The target is a DUF4219 domain-containing protein.

Target sequence: MASNGIIPFQVSMLNNINYENWSIKMKALLEVQDIWEMVEKGYNESQDESNLSQAEKDSLRDSRKRDKKALYLIFQGLDDEAFEKISNVKSAKVARKKLQTSYNGAEQVKKVHLQILRGEFEALHMK

Starting minibinder: SPPPLSPAKEAKADLLKDPSEYLIDEVEENANKNLSEEQKRHYKEMAEKLLRLFEEVGPSEEFEEVKRRLREIIEKYS

Structure prediction before any mutation:
Amino acid sequence: MASNGIIPFQVSMLNNINYENWSIKMKALLEVQDIWEMVEKGYNESQDESNLSQAEKDSLRDSRKRDKKALYLIFQGLDDEAFEKISNVKSAKVARKKLQTSYNGAEQVKKVHLQILRGEFEALHMK
Amino acid sequence: SPPPLSPAKEAKADLLKDPSEYLIDEVEENANKNLSEEQKRHYKEMAEKLLRLFEEVGPSEEFEEVKRRLREIIEKYS
Repeated sequence: MASNGIIPFQVSMLNNINYENWSIKMKALLEVQDIWEMVEKGYNESQDESNLSQAEKDSLRDSRKRDKKALYLIFQGLDDEAFEKISNVKSAKVARKKLQTSYNGAEQVKKVHLQILRGEFEALHMK
Repeated sequence: SPPPLSPAKEAKADLLKDPSEYLIDEVEENANKNLSEEQKRHYKEMAEKLLRLFEEVGPSEEFEEVKRRLREIIEKYS
């Protein structure tokens, strides 16, 4: 059975309160594309290919191509604000880690911080 | 020629380059295949998104070819 090879999936937009759900869906997408392990573990980038066999060069080229695909899929779910937060990355692994750092911790802190601020605002205005 | 991008804008453009090249290569690899209307729409919409983000960086001699090819994808599937 021939597969289409092209996936018209709609990826929801990442925002400050949905990172956990967004990341679960993104991981599932990357798993369906058979690139999740490469994104999670990364690959051995080499700036100097002169010491690589032809087989190693072919593997490196394939890893770079899969990395570009992963970035493409991740970018499908980013709006301009999210893009601004990862503007200095060069691999899907690093991009994912930076999104995790920016949104997972910030998501929890922002929820708690907003609840504290809301309570203080309401306390001030109850008088 | 346009002035060099600031380091921050250059980093943004570098980040956009890889997913844009993936899309360009994918469209070329599938140029002679029967694509569904949904797949064509996906290519068009992603090219539009990536081009919009590139335009926010501003003009750059280095990235103008990538931007030109994204425009070609948009026109092809319009």

All structures here are predictions, and the binding outcomes are computed from them rather than measured.

The first step gives the binder tyrosine in place of both Glu26 and Met46, and predicted binding is much weaker. Glu26, on helix 1, only grazes target Gly5 and Ile6, while Met46, on helix 2, rests against target Tyr72 and Gln76. The variant cannot be placed reliably on the target. An aromatic ring may be too bulky at position 46, but the two replacements cannot be separated. The starting design remains the reference, the best design so far and the one each step builds on.

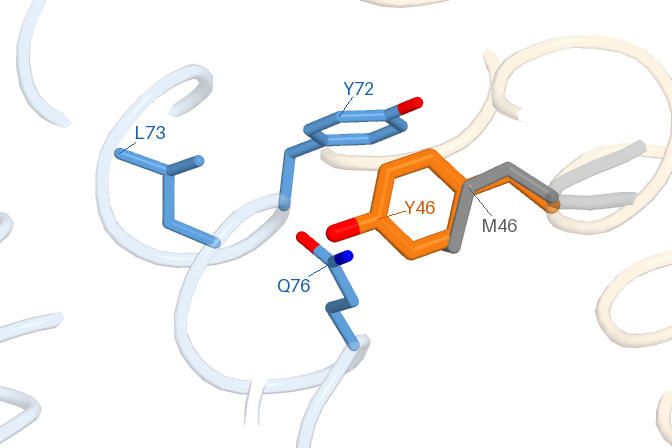
Tyrosine in place of Met46, overlaid on the reference pose near target Tyr72, Leu73 and Gln76, with the old side chain gray, the new one orange and target residues blue. Dashes in these pictures mark polar contacts in a single prediction; the description keeps to bonds found in a majority of the models.

With glycine in place of Met46, predicted affinity increases. Glycine has no side chain and hardly reaches target Tyr72 and Gln76, but binder Leu50 now meets the former and Lys49 the latter. Binder Lys12 also gains a hydrogen bond to the backbone of target Phe83, while Asn30 leaves target Ile6. Removing the methionine may let helix 2 settle more snugly. Gly46 is carried into the new reference.

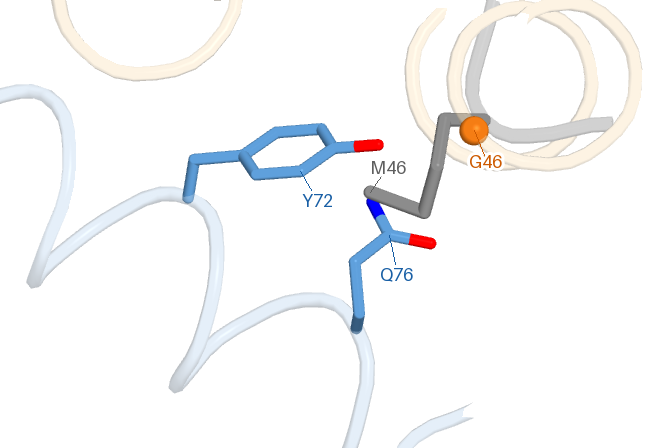
Glycine in place of Met46, beside target Tyr72 and Gln76.

Arginine in place of Lys49 makes the modelled interaction weaker. The lysine, on helix 2, donates hydrogen bonds to the backbone of target Phe75, Gln76 and Leu78. Of these, arginine keeps only the bond to Leu78, and it leans on target Asp79 instead of Gln76. The charge is unchanged, so the likely issue is how the broader, flat guanidinium group fits those carbonyls in this pose.

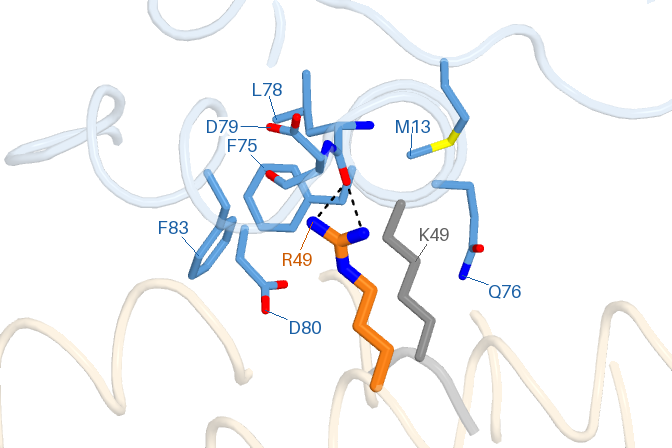
Arginine in place of Lys49, with target Phe75, Gln76, Leu78, Asp79 and Asp80.

Next come tyrosine in place of Gly46 and leucine in place of Lys49, and predicted affinity decreases sharply. No dependable bound arrangement emerges. Tyrosine adds bulk facing target Tyr72 and Gln76, where removing it helped, and leucine cannot reproduce the lysine's hydrogen bonds to the target backbone. Either replacement could be responsible.

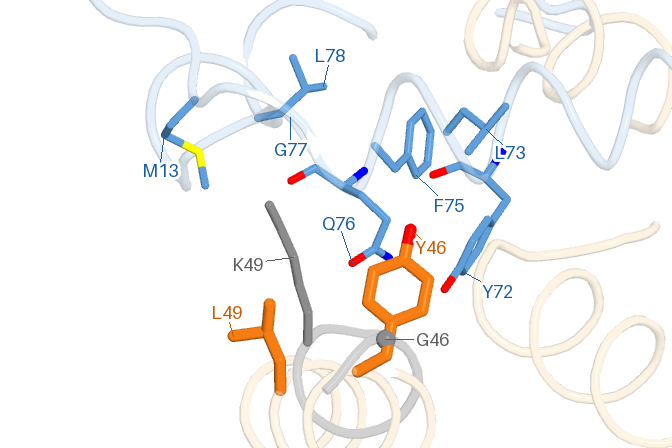
Tyrosine in place of Gly46 and leucine in place of Lys49, overlaid on the reference pose near target Tyr72, Phe75, Gln76 and Leu78.

Predicted binding is far weaker with valine in place of Leu15. This helix 1 leucine sits in a hydrophobic patch formed by target Phe75, Phe83, Ile86 and Val89. Valine is shorter and branches close to the backbone, so it may fill the patch poorly in this particular design. The variant's placement is too uncertain for its contacts to confirm that.

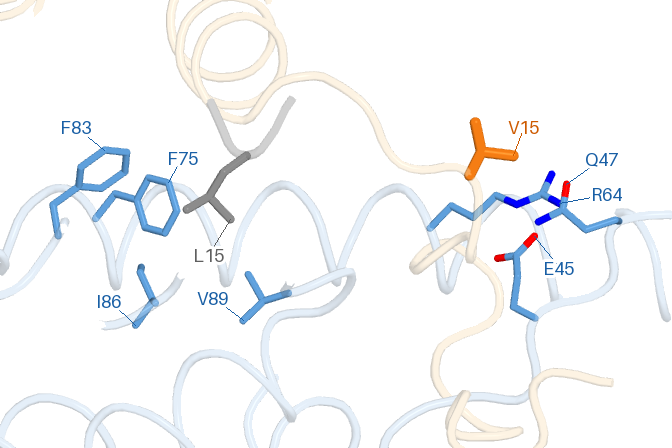
Valine in place of Leu15, overlaid on the reference pose with target Phe75, Phe83, Ile86 and Val89.

With alanine in place of Asp18 and methionine in place of Leu53, the modelled interaction gets stronger. Asp18, on helix 1, lies against target Lys68 but also near the negative charge of target Asp67. Alanine removes that likely repulsion and only brushes target Lys68 and Leu71. On helix 2, Leu53 touches target Phe83, whereas the longer, flexible methionine reaches Phe75 too. Both replacements plausibly help, even though binder Lys49 loses its bond to the backbone of target Phe75. Ala18 and Met53 join Gly46 in the reference.

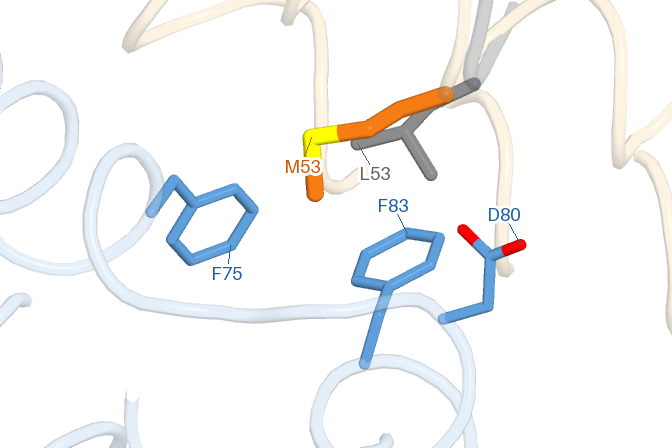
Methionine in place of Leu53, with target Phe75, Asp80 and Phe83.

Phenylalanine in place of Lys12, together with serine in place of Lys49, greatly decreases predicted affinity. In the reference, Lys12 on helix 1 hydrogen-bonds to the backbone of target Phe83 and Ile86, and Lys49 to that of target Gln76 and Leu78. The phenyl ring has no donor, and serine is probably too short to substitute. Losing polar anchors on both helices could explain why no trustworthy pose is found.

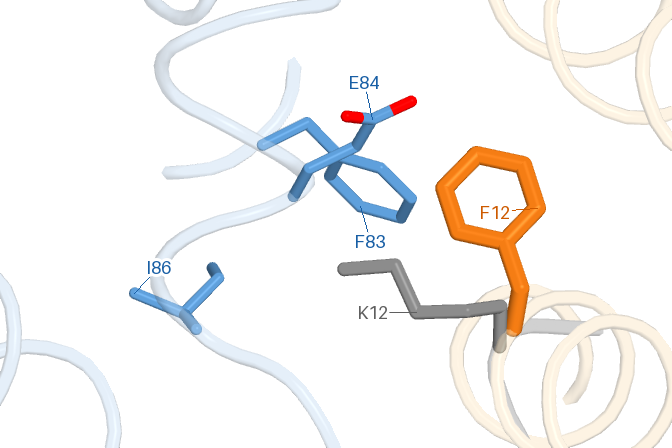
Phenylalanine in place of Lys12, near target Phe83, Glu84 and Ile86.

The following step puts aspartate in place of Tyr22 and threonine in place of Gln39, and the modelled interaction gets much weaker. Tyr22, on helix 1, lies across target Lys68, Lys69 and Tyr72, while Gln39, on helix 2, just skims target Ile6. Loss of the broad aromatic surface is the likelier cause, but the replacements come together and the variant has no reliable pose to inspect.

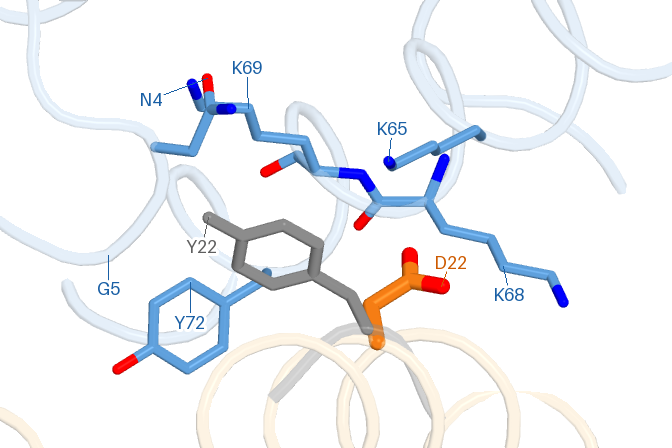
Aspartate in place of Tyr22, overlaid on the reference pose near target Lys68, Lys69 and Tyr72.

Predicted binding is weaker with aspartate in place of Glu21 and lysine in place of Glu45. Glu21, on helix 1, forms a salt bridge with target Lys68, which the shorter aspartate scarcely reaches. Position 45, on helix 2, goes from marginal contact with target Gln76 to none that persists. Binder Lys12 also loses its bonds to the target backbone, although Lys49 regains its bond to target Phe75. The broken salt bridge is a plausible contributor, suggesting that reach matters as well as charge.

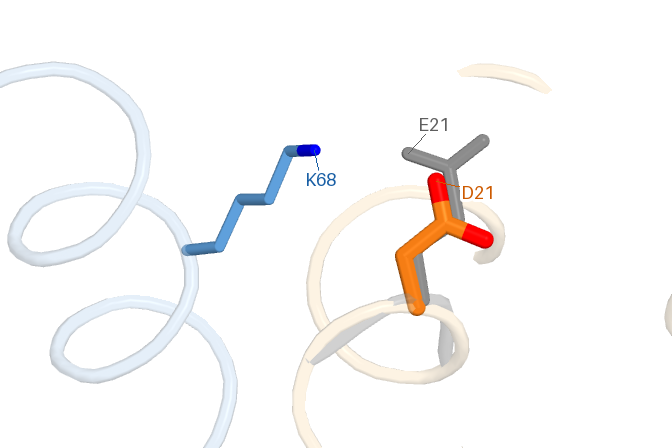
Aspartate in place of Glu21, opposite target Lys68.

Leucine in place of both Lys49 and Met53 decreases predicted affinity. Leu49 still touches target Gln76 but cannot hydrogen-bond through its side chain, and Leu53 keeps target Phe83 while giving up Phe75. Binder Lys12 loses its bonds to the target backbone as well. Polar and hydrophobic contacts disappear together, so the cost cannot be assigned to either replacement.

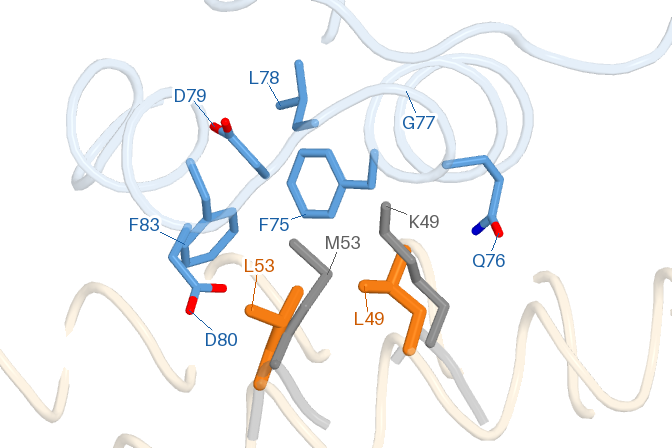
Leucine in place of Lys49 and Met53, with target Phe75, Gln76, Leu78 and Phe83.

With isoleucine in place of Leu23 and phenylalanine in place of Glu56, predicted binding is much weaker. Leu23, on helix 1, presses against target Tyr72, and Glu56, on helix 2, sits beside the like-charged target Asp80. Despite removing that acid pairing, the variant has no convincing docked position. Isoleucine's branching may disturb the fit around the target tyrosine, or phenylalanine may suit the acidic surface poorly.

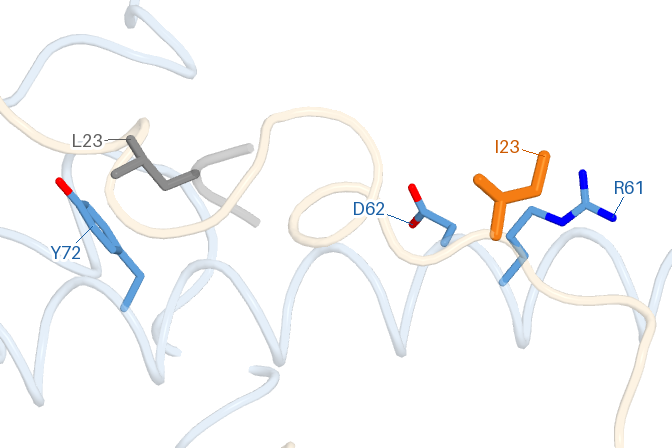
Isoleucine in place of Leu23, overlaid on the reference pose with target Arg61, Asp62 and Tyr72.

The modelled interaction gets weaker with valine in place of Glu26. Valine makes firmer contact with target Gly5 than glutamate does, but other contacts change too. Binder Met53 leaves target Phe75, and Lys12 trades its bonds to the target backbone for a salt bridge with target Glu84. A small gain at the target's N-terminal loop seems not to repay a poorer fit elsewhere.

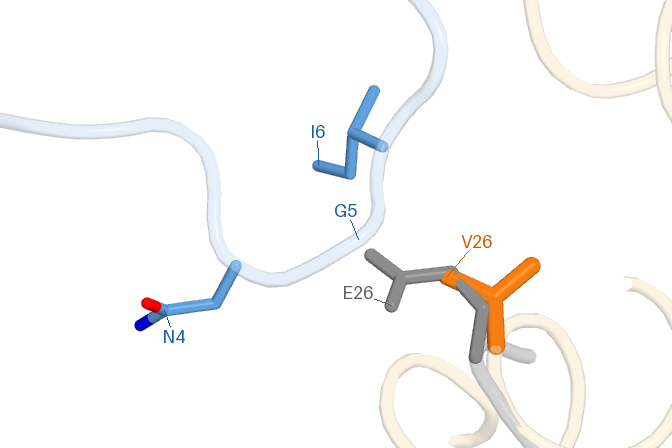
Valine in place of Glu26, by target Asn4, Gly5 and Ile6.

Isoleucine in place of Lys12 brings a large decrease in predicted affinity. It still touches target Phe83, but loses the contact with target Glu84 and the hydrogen bonds to the backbone of target Phe83 and Ile86. New contacts from binder Ala11 to target Asn88 and from Lys49 to target Phe75 do not compensate. As a lone replacement, this suggests that position 12 needs a long, positively charged side chain, and that hydrophobic contact is not enough.

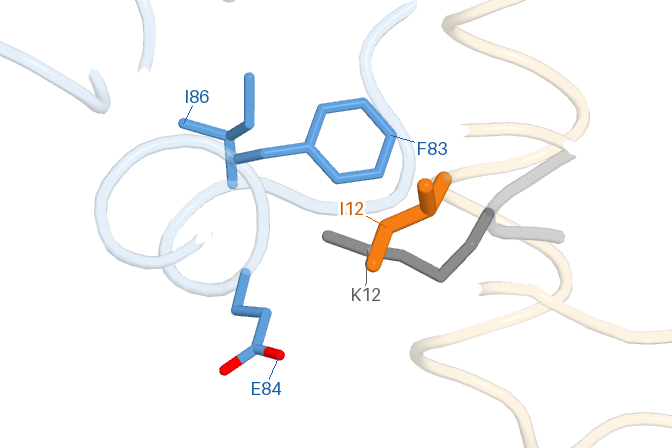
Isoleucine in place of Lys12, with target Phe83, Glu84 and Ile86.

Glutamate in place of Ala18 and glutamine in place of Glu21 leave predicted binding far weaker. The salt bridge to target Lys68 moves to Glu18, Gln21 makes no lasting contact, and binder His42 no longer lies against target Tyr72. Salt bridges to the same partner are apparently not interchangeable. Position 18 may be too tight for glutamate, though this step does not isolate that effect.

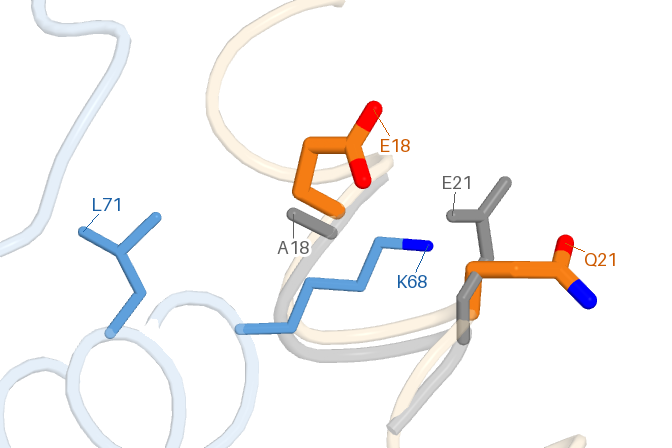
Glutamate in place of Ala18 and glutamine in place of Glu21, near target Lys68 and Leu71.

Valine in place of Leu15 comes up again, now on the reference carrying Ala18 and Met53, and predicted affinity is essentially unchanged. Valine keeps target Phe75, Phe83 and Val89, and exchanges Ile86 for Ser87 and Asn88. Binder Lys12 switches from the target backbone to a salt bridge with target Glu84. The contrast with the earlier valine step suggests that tolerance depends on the surrounding design, though the contacts do not show why. The reference keeps Leu15.

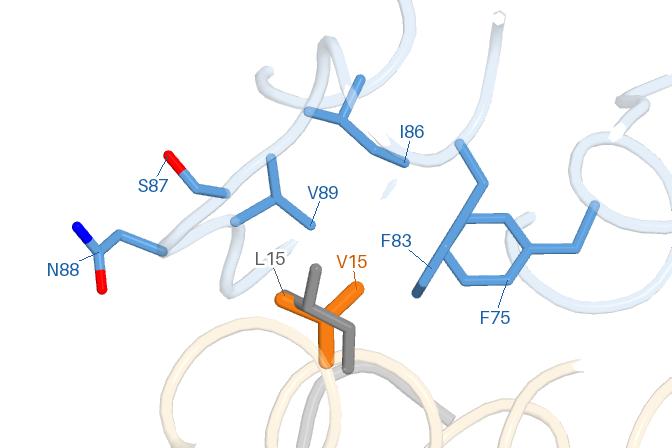
Valine in place of Leu15, among target Phe75, Phe83, Ile86, Ser87, Asn88 and Val89.

With isoleucine in place of Ala18, the modelled interaction gets much weaker. Isoleucine makes fuller contact with target Lys68 and Leu71, but binder Pro19 loses that same leucine. Binder Lys12 also loses its bonds to the target backbone, while Lys49 regains its bond to target Phe75. Bulk at position 18 may push neighbouring residues out of place, which would fit alanine faring best of the residues tried there.

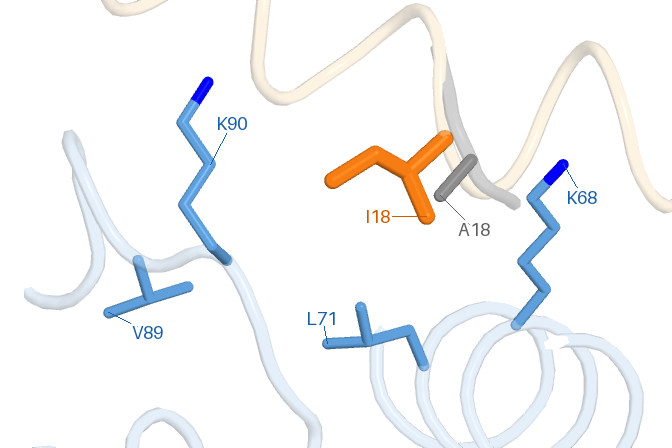
Isoleucine in place of Ala18, with target Lys68, Leu71, Val89 and Lys90.

Isoleucine in place of Pro19 and arginine in place of Lys49 make predicted binding stronger. Ile19 keeps the proline's contacts with target Leu71, Tyr72 and Phe75 and adds Phe83, while restoring a backbone NH to helix 1. Arg49 hydrogen-bonds to the backbone of target Phe75 and Leu78, rather than Gln76 and Leu78, and forms a salt bridge with target Asp80.

The pose shifts as well. Binder Lys12 exchanges its earlier hydrogen bonds for a salt bridge with target Glu84 and a backbone-to-backbone bond with target Ser87. Binder Ala11 meets target Asn88, and Leu15 leaves target Phe75. Arginine alone weakened predicted binding in an earlier reference, so it may need this altered pose, but neither replacement can be credited separately. Both are kept.

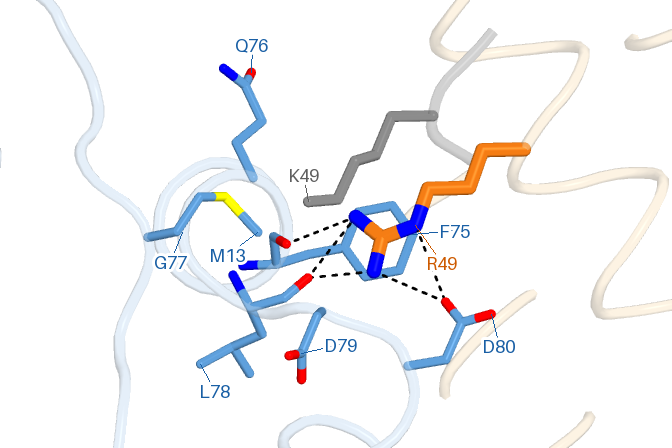
Arginine in place of Lys49, alongside target Phe75, Gln76, Leu78 and Asp80.

That design is the best overall. It carries Ala18, Ile19, Gly46, Arg49 and Met53, its interface is modelled with confidence, and its predicted binding is much stronger than that of the starting design.

Final sequence: SPPPLSPAKEAKADLLKAISEYLIDEVEENANKNLSEEQKRHYKEGAERLLRMFEEVGPSEEFEEVKRRLREIIEKYS

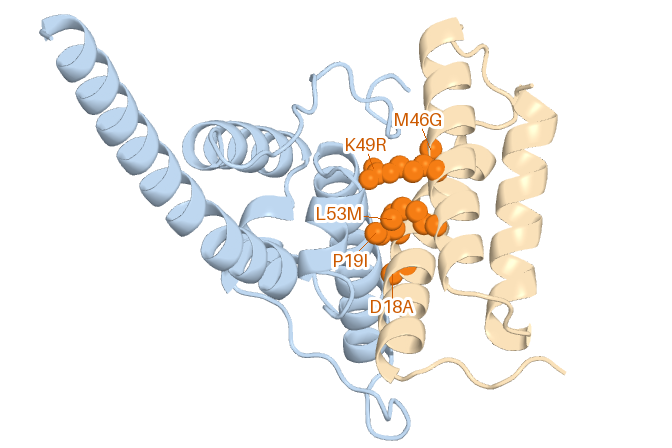
The whole final complex, with the target pale blue, the binder pale orange and the side chains that differ from the start as orange spheres.

For this target, the predictions favor a hydrophobic binder face over target Leu71, Tyr72, Phe75, Phe83 and Val89. Binder Leu15, Leu16, Ile19, Tyr22 and Leu23 supply it from helix 1, and Leu50 and Met53 from helix 2, with His42 hydrogen-bonding to target Tyr72. Around that face they favor long, charged side chains: lysine at binder position 12 near target Phe83 and Glu84, glutamate at 21 for target Lys68, and a basic donor at 49 for the backbone around target Leu78. That donor is lysine in the earlier pose and arginine alongside Ile19.

The predictions also favor small residues at binder positions 18 and 46. They argue against adding bulk there or putting hydrophobic residues at 12 and 49, and against shortening Glu21 or losing the Tyr22 ring, although much of that evidence comes from paired replacements. Extra local contact, as with Ile18 or Val26, is not favored when the rest of the modelled interface gives way to accommodate it.